# Exploring a nanobody against a Ferrimicrobium helix-turn-helix domain-containing protein

Target sequence: MTPTTPQTNPAPSDTIEAPPAGILLDIDEAATALRISRSRLFQLVSSGQLLSVKLGRRRLFRRADLEAFASALAPTPPAKGSRVRTSGSMR

Starting nanobody, numbered sequentially like the target: EVQLVESGGGLVQPGGSLTLSCAASGSIDYIDLMAWYRQAPGKKRELVAEISDGGSADNMDSVKGRFTISRDNAKNSVYLQMNSLRAEDTAVYYCAAYYDDEYGILKEHWGQGTLVTVSS

Here is the predicted structure of the unmutated complex.
């Protein structure tokens, strides 16, 4: 048996708390940023609810488009008897 | 002109195993993501597992440790190994594929479904 070259799998770096602040995110980064599955991300793209861009064959997402999608989501009503966090103060 | 053909469904006893297969055919060059969904009677369709062209797989919590997704990019095929089956796994299982057309527009395509029945 030949000695096997150590397999240096890159650690899954996407769990680092300061992920890259790039202006273009790939499919895995975008799904993680929205906290949804990649299938759900693709459903949003194919239905026209989420914008994406192509760089060559690669499908990428502008951070601004991800933020716009998230900002357009309707808030859920607060649970009965709980205090609502005051989220309406930002400009 | 794209077709997804599922196979491998059937009747199985609790604790048993099945392997589902789904093959994509037609004018497809490259499939970005393949997934398995299921829909039990009276319930909404839910994602079971998904796998990218690079082989990065994820399973939903309800089936972790029992189901394994894999794909063969050369055959444009995806598989679902289902172990330790239970009555609550009874559903129609659907294959889905996401791919770009020649204009770069992302398309979603679904198979007709294959029934899995786990006898109680």
């Amino acid at each position: 048996m030949t000695p096997t070259t150590p397999q240096t799998n890159p650690a899954p770096s996407d769990t680092i708390e300061a992920p890259p602040a790039g202006i273009l995110l790939d499919i895995d980064e975008a799904a993680t940023a929205l906290r949804i599955s990649r299938s759900r991300l693709f459903q949003l793209v194919s239905s026209g609810q989420l914008l994406s861009v192509k760089l060559g064959r690669r499908r990428l997402f502008r951070r601004a488009d991800l933020e716009a999608f998230a900002s357009a989501l309707a808030p859920t009503p607060p649970a009965k008897g709980s205090r609502v966090r005051t989220s309406g103060s930002m400009r | 002109e794209v077709q997804l053909v599922e196979s491998g469904g059937g009747l199985v006893q609790p604790g048993g195993s099945l392997t589902l297969s789904c093959a994509a055919s037609g004018s497809i060059d490259y499939i970005d993501l393949m997934a398995w969904y299921r829909q039990a009677p009276g319930k909404k369709r839910e994602l079971v597992a998904e796998i990218s062209d690079g082989g990065s797989a994820d399973n939903m919590d309800s089936v972790k440790g029992r189901f394994t997704i894999s794909r063969d990019n050369a055959k444009n095929s995806v598989y679902l190994q289902m172990n330790s089956l239970r009555a609550e796994d009874t559903a129609v299982y659907y294959c889905a594929a996401y791919y770009d057309d020649e204009y770069g527009i992302l398309k979603e395509h679904w198979g007709q479904g294959t029934l899995v029945t786990v006898s109680s």

All structures and binding effects described here are computed predictions, not laboratory measurements.

## Y to W at position 30

With the starting nanobody as the reference, what does Y to W at position 30 do? This CDR1 replacement is predicted to be neutral. Tryptophan still lies against target R57 but loses tyrosine's hydrogen bond to it, suggesting that the bond matters little.

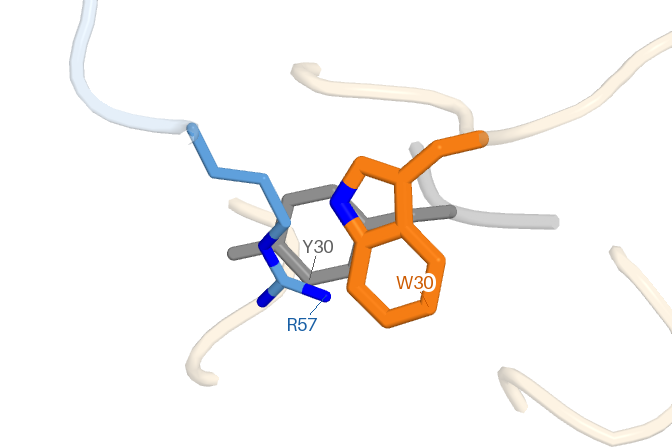
Y to W at position 30 appears beside target R57, with the old side chain gray, the new orange and the target blue. Throughout, dashed lines are the polar contacts of just the one model drawn; the text follows the consensus of the predictions, so the two can differ.

## D to Y at position 100, G to W at position 104

Can CDR3 take tyrosine at 100 together with tryptophan at 104? The pair is predicted to impair binding severely. In the reference, D100 forms salt bridges with target K54 and R59, and the G104 backbone hydrogen-bonds to that arginine. The mutant cannot be placed reliably, and the two effects cannot be separated.

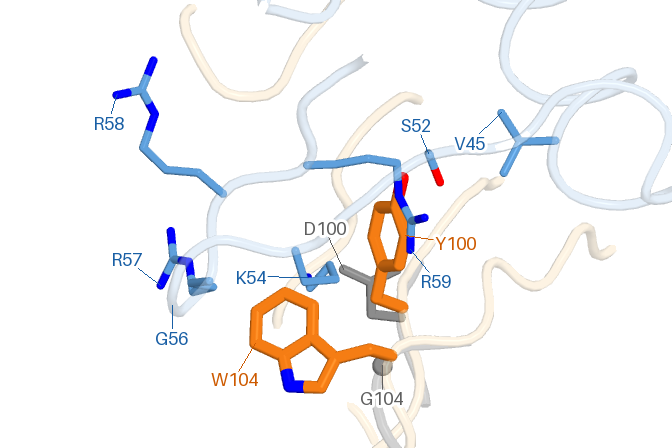
The replacements at 100 and 104 are overlaid on the reference pose near target K54 and R59.

## E to A at position 50

What if E50 in CDR2 becomes alanine? The mutant underperforms in silico. Glutamate makes a salt bridge with target R38 and hydrogen bonds to R38 and S39, whereas alanine hardly reaches S39. Binder Y37 gains a hydrogen bond, but binder S56 and Y98 lose theirs.

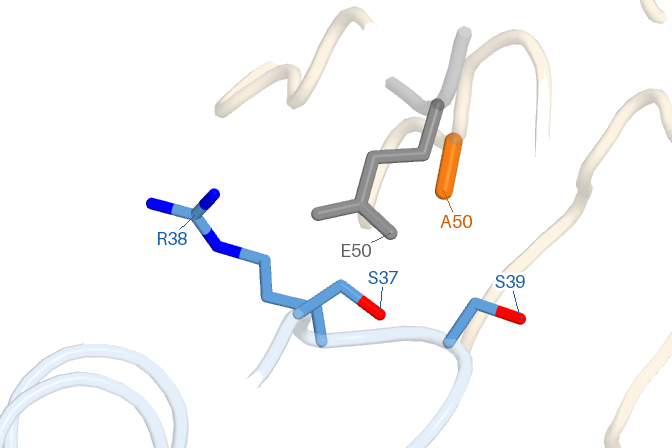
E to A at position 50 is shown with target R38 and S39.

## E to R at position 50

How does arginine fare there? It is predicted to be strongly deleterious, with no dependable binding pose. A long, positive side chain probably repels target R38, which glutamate attracts.

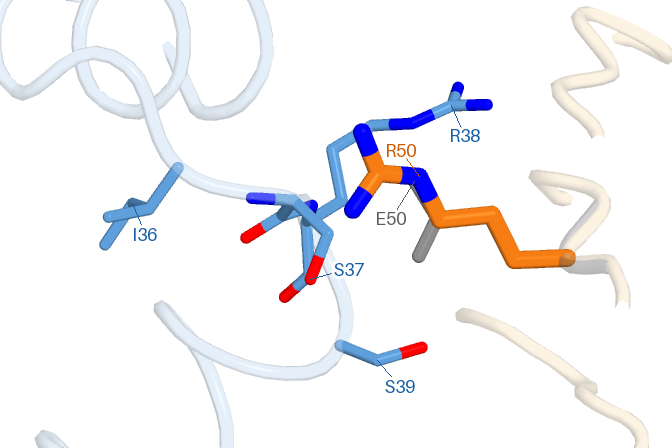
E to R at position 50 is overlaid on the reference pose near target R38 and S39.

## E to D at position 108

Does shortening E108 to aspartate in CDR3 matter? It is predicted to destabilize the complex. Glutamate only grazes target Q43 and S46, while aspartate hydrogen-bonds to S46, so the contacts do not explain the decline.

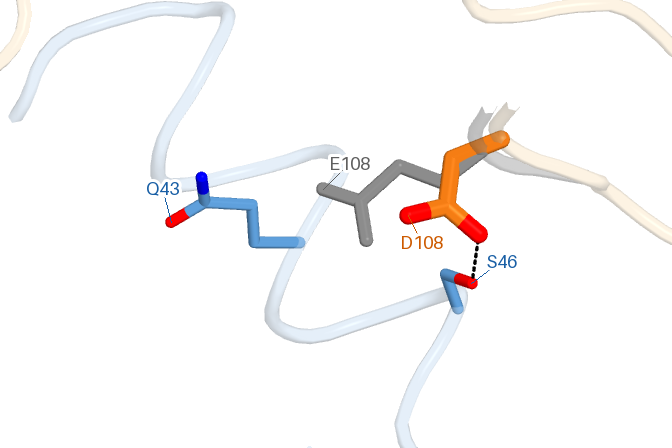
E to D at position 108 appears with target Q43 and S46.

## E to D at position 50

What about the same shortening at position 50? This replacement is predicted to improve binding, and the mutant becomes the reference. Aspartate keeps the salt bridge to target R38 and the hydrogen bonds to S39, giving up one to the R38 backbone. These contacts leave the advantage unexplained.

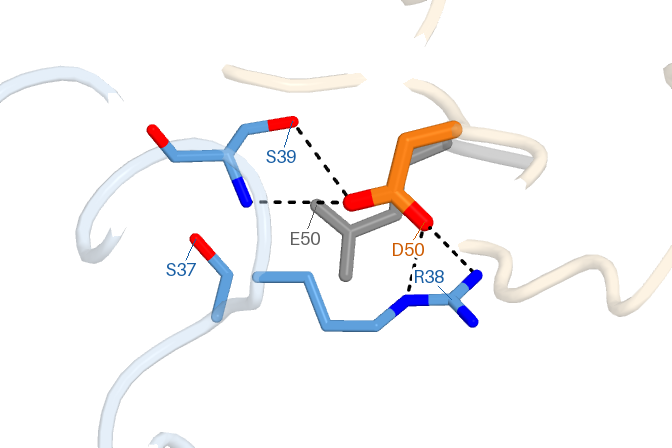
E to D at position 50 is drawn beside target R38 and S39.

## Y to W at position 30, Y to M at position 98

What happens when tryptophan at 30 accompanies methionine at 98 in CDR3? Together they are predicted to be deleterious. W30 loses touch with target R57. M98 still rests against target F42 and Q43 but lacks tyrosine's hydrogen bond to Q43. Since W30 alone is neutral in the starting design, methionine is the likelier cause.

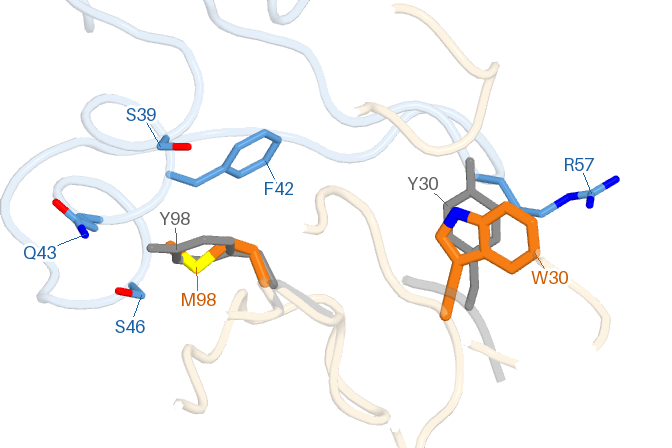
The replacements at 30 and 98 appear with target F42, Q43 and R57.

## D to Y at position 32, L to F at position 106

How do tyrosine at 32 in CDR1 and phenylalanine at 106 in CDR3 fare together? This mutant outperforms the reference in silico and takes its place. Y32 keeps contact with target F42 and trades a salt bridge with R59 for packing. F106 retains leucine's contacts with target F42, V45 and R59 and adds S46, while binder E108 moves its hydrogen bond from target Q43 to S46. Aromatic rings plausibly cover this partly hydrophobic patch better, though neither replacement is tested alone.

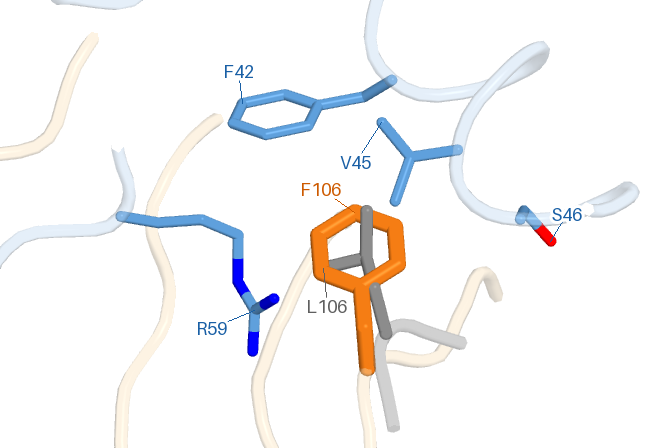
L to F at position 106 is shown among target F42, V45, S46 and R59.

## D to E at position 50

With those rings present, what does restoring glutamate at 50 do? The effect is predicted to be neutral, so D50 stays. Both acids engage target R38 and S39, and in this background their length seems unimportant.

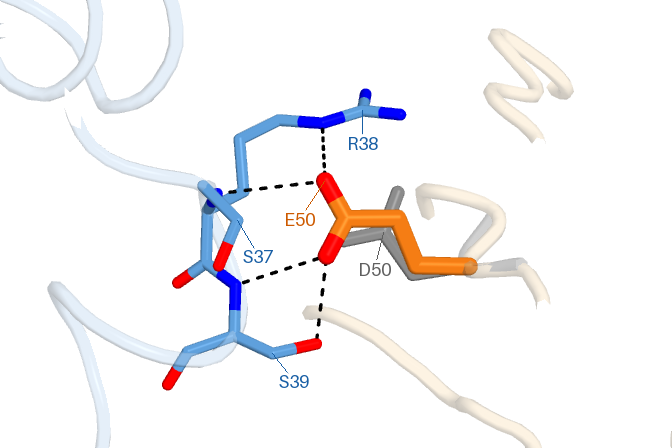
D to E at position 50 appears beside target R38 and S39.

## L to Q at position 33, D to S at position 58

What follows from glutamine at 33 in CDR1 plus serine at 58 in CDR2? The combination is predicted to destabilize the complex greatly. L33 nestles against target I27, R38, S39 and F42, whereas Q33 packs only against F42 and hydrogen-bonds to R38 and S39. Target R38 loses its salt bridges to binder positions 50 and 58, gaining one to binder D53. Lost packing, lost charge pairing or both may be responsible.

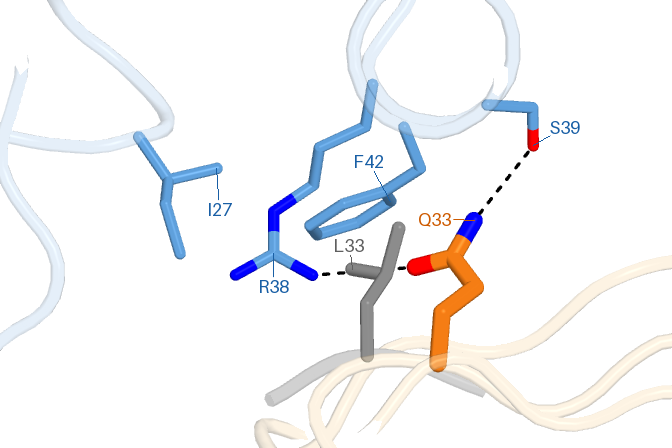
L to Q at position 33 is drawn with target I27, R38, S39 and F42.

## D to R at position 100

Does reversing the charge at 100 with arginine change things? The mutant underperforms badly in silico and has no trustworthy pose. Aspartate pairs with target K54 and R59, so arginine would probably face repulsion from both.

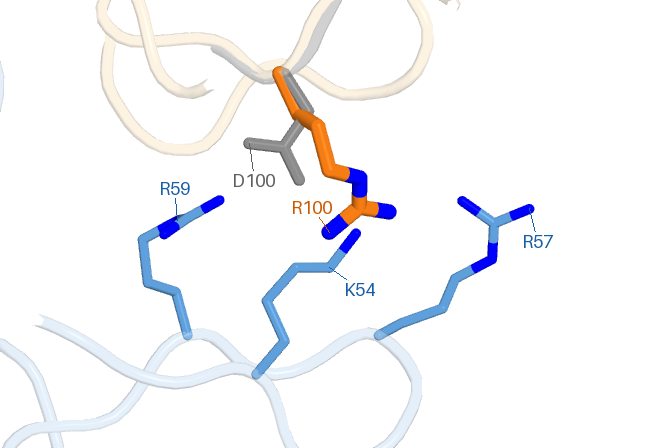
D to R at position 100 is overlaid on the reference pose near target K54, R57 and R59.

## D to S at position 50

Can serine stand in for D50? It is predicted to impair binding. Serine hydrogen-bonds to target R38 but gives up the salt bridge and the bonds to S39, suggesting that polarity alone cannot match an acid here.

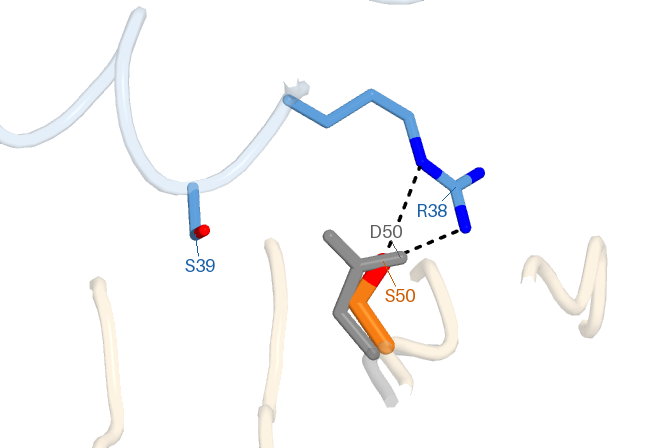
D to S at position 50 is shown with target R38 and S39.

## Y to N at position 98

What if asparagine replaces Y98? This is predicted to be highly deleterious. Tyrosine spans target S39, F42 and Q43 and hydrogen-bonds to Q43, while asparagine reaches only F42. Binder E108 also loses its hold on target S46. Taken with the methionine mutant, this suggests that both ring and hydroxyl contribute.

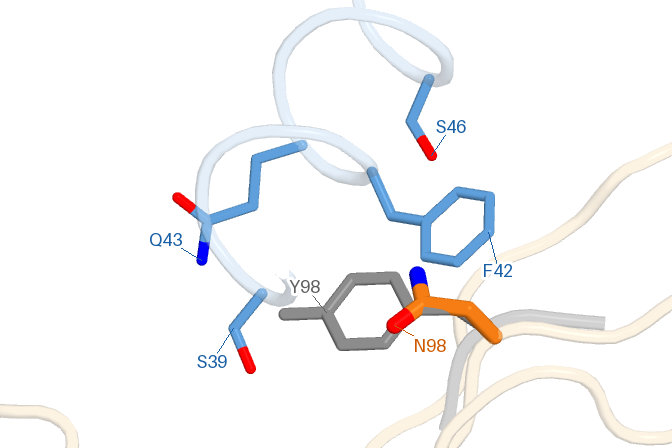
Y to N at position 98 appears among target S39, F42, Q43 and S46.

## F to R at position 106

How does arginine compare with F106? It is predicted to impair binding sharply. Contacts with target V45 and R59 survive, but those with F42 and S46 disappear. The new positive charge also sits near target R59, probably adding repulsion to the lost packing.

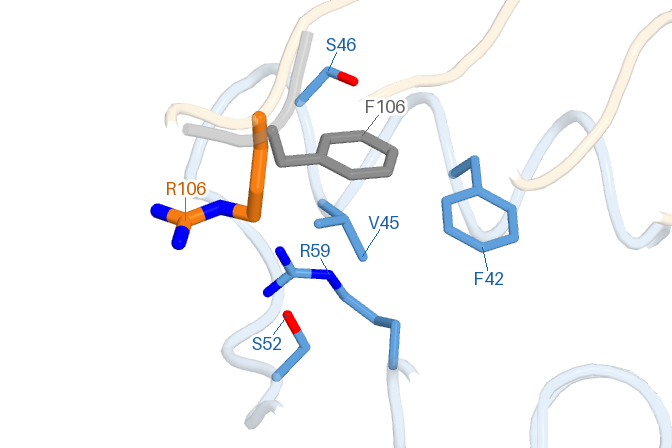
F to R at position 106 is drawn with target F42, V45, S46 and R59.

## D to W at position 50

What does tryptophan do at 50? It is predicted to destabilize the complex severely. The ring leans on target R38 and S39 without aspartate's salt bridge or hydrogen bonds. The nanobody shifts, perhaps to fit the bulk, and despite new contacts elsewhere, its framework residues Y37 and L47 no longer pack against target S39.

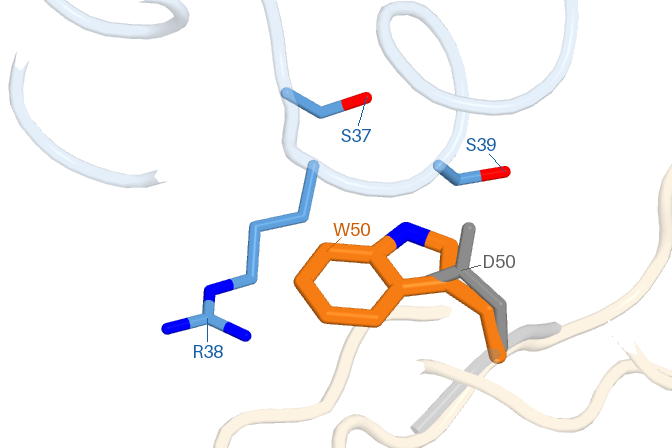
D to W at position 50 appears near target R38 and S39, with the old binder overlaid on the new pose.

## Y to N at position 30

Does exchanging Y30 for asparagine make a difference? The replacement is predicted to be neutral and is not kept. Tyrosine only brushes target R57 in this reference. Asparagine packs against it, and the binder's G104 backbone gains a hydrogen bond to target R59, without evident benefit.

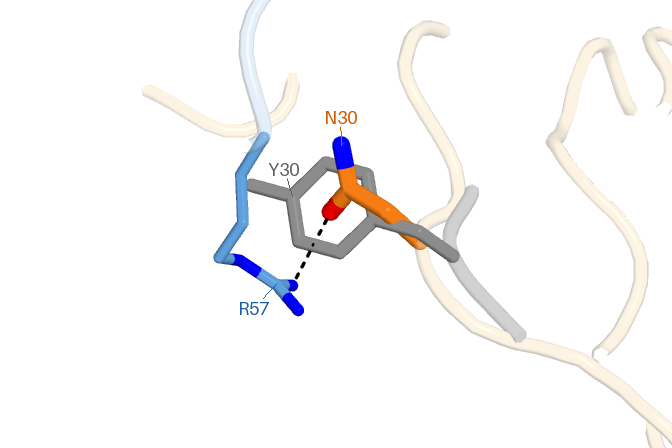
Y to N at position 30 is shown beside target R57.

## S to K at position 56

What about lysine for S56 in CDR2? The mutant roughly matches the reference in silico, so serine stays. Lysine keeps the backbone hydrogen bond to target R38 and swaps the side-chain bond for a salt bridge with target D28, possibly an even trade.

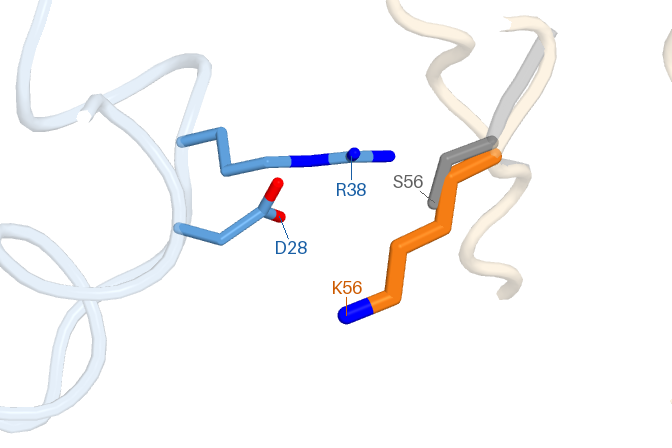
S to K at position 56 appears with target D28 and R38.

## S to F at position 52, E to R at position 108

How does phenylalanine at 52 in CDR2 combine with arginine at 108? The pair is predicted to be strongly deleterious. Serine scarcely meets target R38, whereas F52 presses against I27, R38 and F42. It may crowd its neighbors, since binder L33 and D58 lose their interactions with that arginine. R108 meanwhile loses glutamate's hydrogen bond to target S46, so either replacement could be responsible.

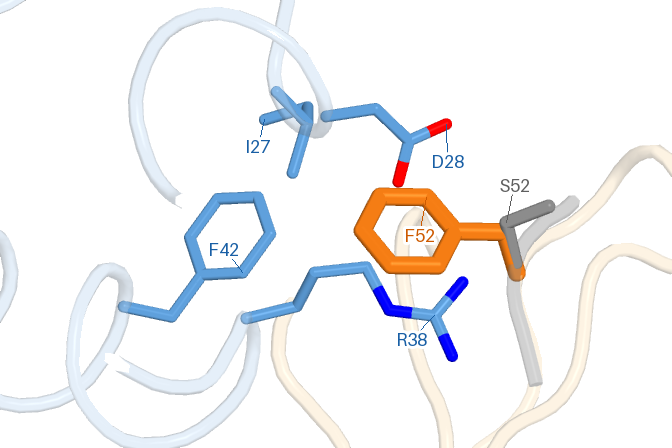
S to F at position 52 is drawn among target I27, D28, R38 and F42.

## What this target wants from a binder

The best design carries D to Y at position 32, E to D at position 50 and L to F at position 106, and it far outperforms the start in silico.

Its sequence is: EVQLVESGGGLVQPGGSLTLSCAASGSIDYIYLMAWYRQAPGKKRELVADISDGGSADNMDSVKGRFTISRDNAKNSVYLQMNSLRAEDTAVYYCAAYYDDEYGIFKEHWGQGTLVTVSS

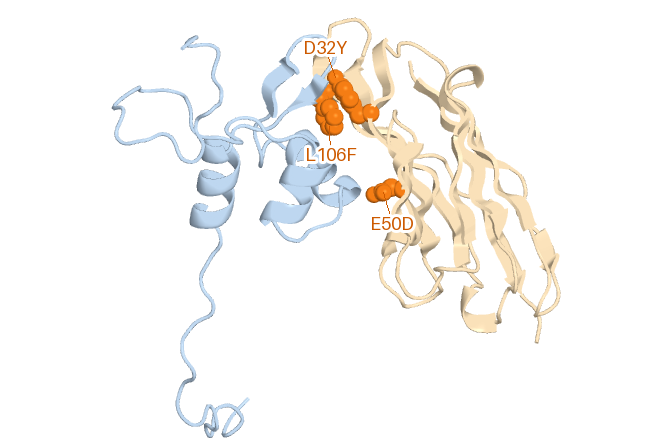
The final complex shows the target in pale blue, the binder in pale orange and the replaced side chains as orange spheres.

The predictions favor acids facing the target's basic residues: aspartate or glutamate at binder position 50 for target R38 and S39, and aspartate at 100 for target K54 and R59. Around target F42, they favor hydrophobic and aromatic side chains, namely binder Y98 with its hydrogen bond to target Q43, the pair Y32 and F106, and probably L33. Binder E108 is best retained, while positions 30 and 56 tolerate the single replacements tried.

They disfavor positive charge at binder positions 50, 100 and 106, losing the acid at 50, and giving up the tyrosine at 98. A new contact alone is no guarantee of better predicted binding.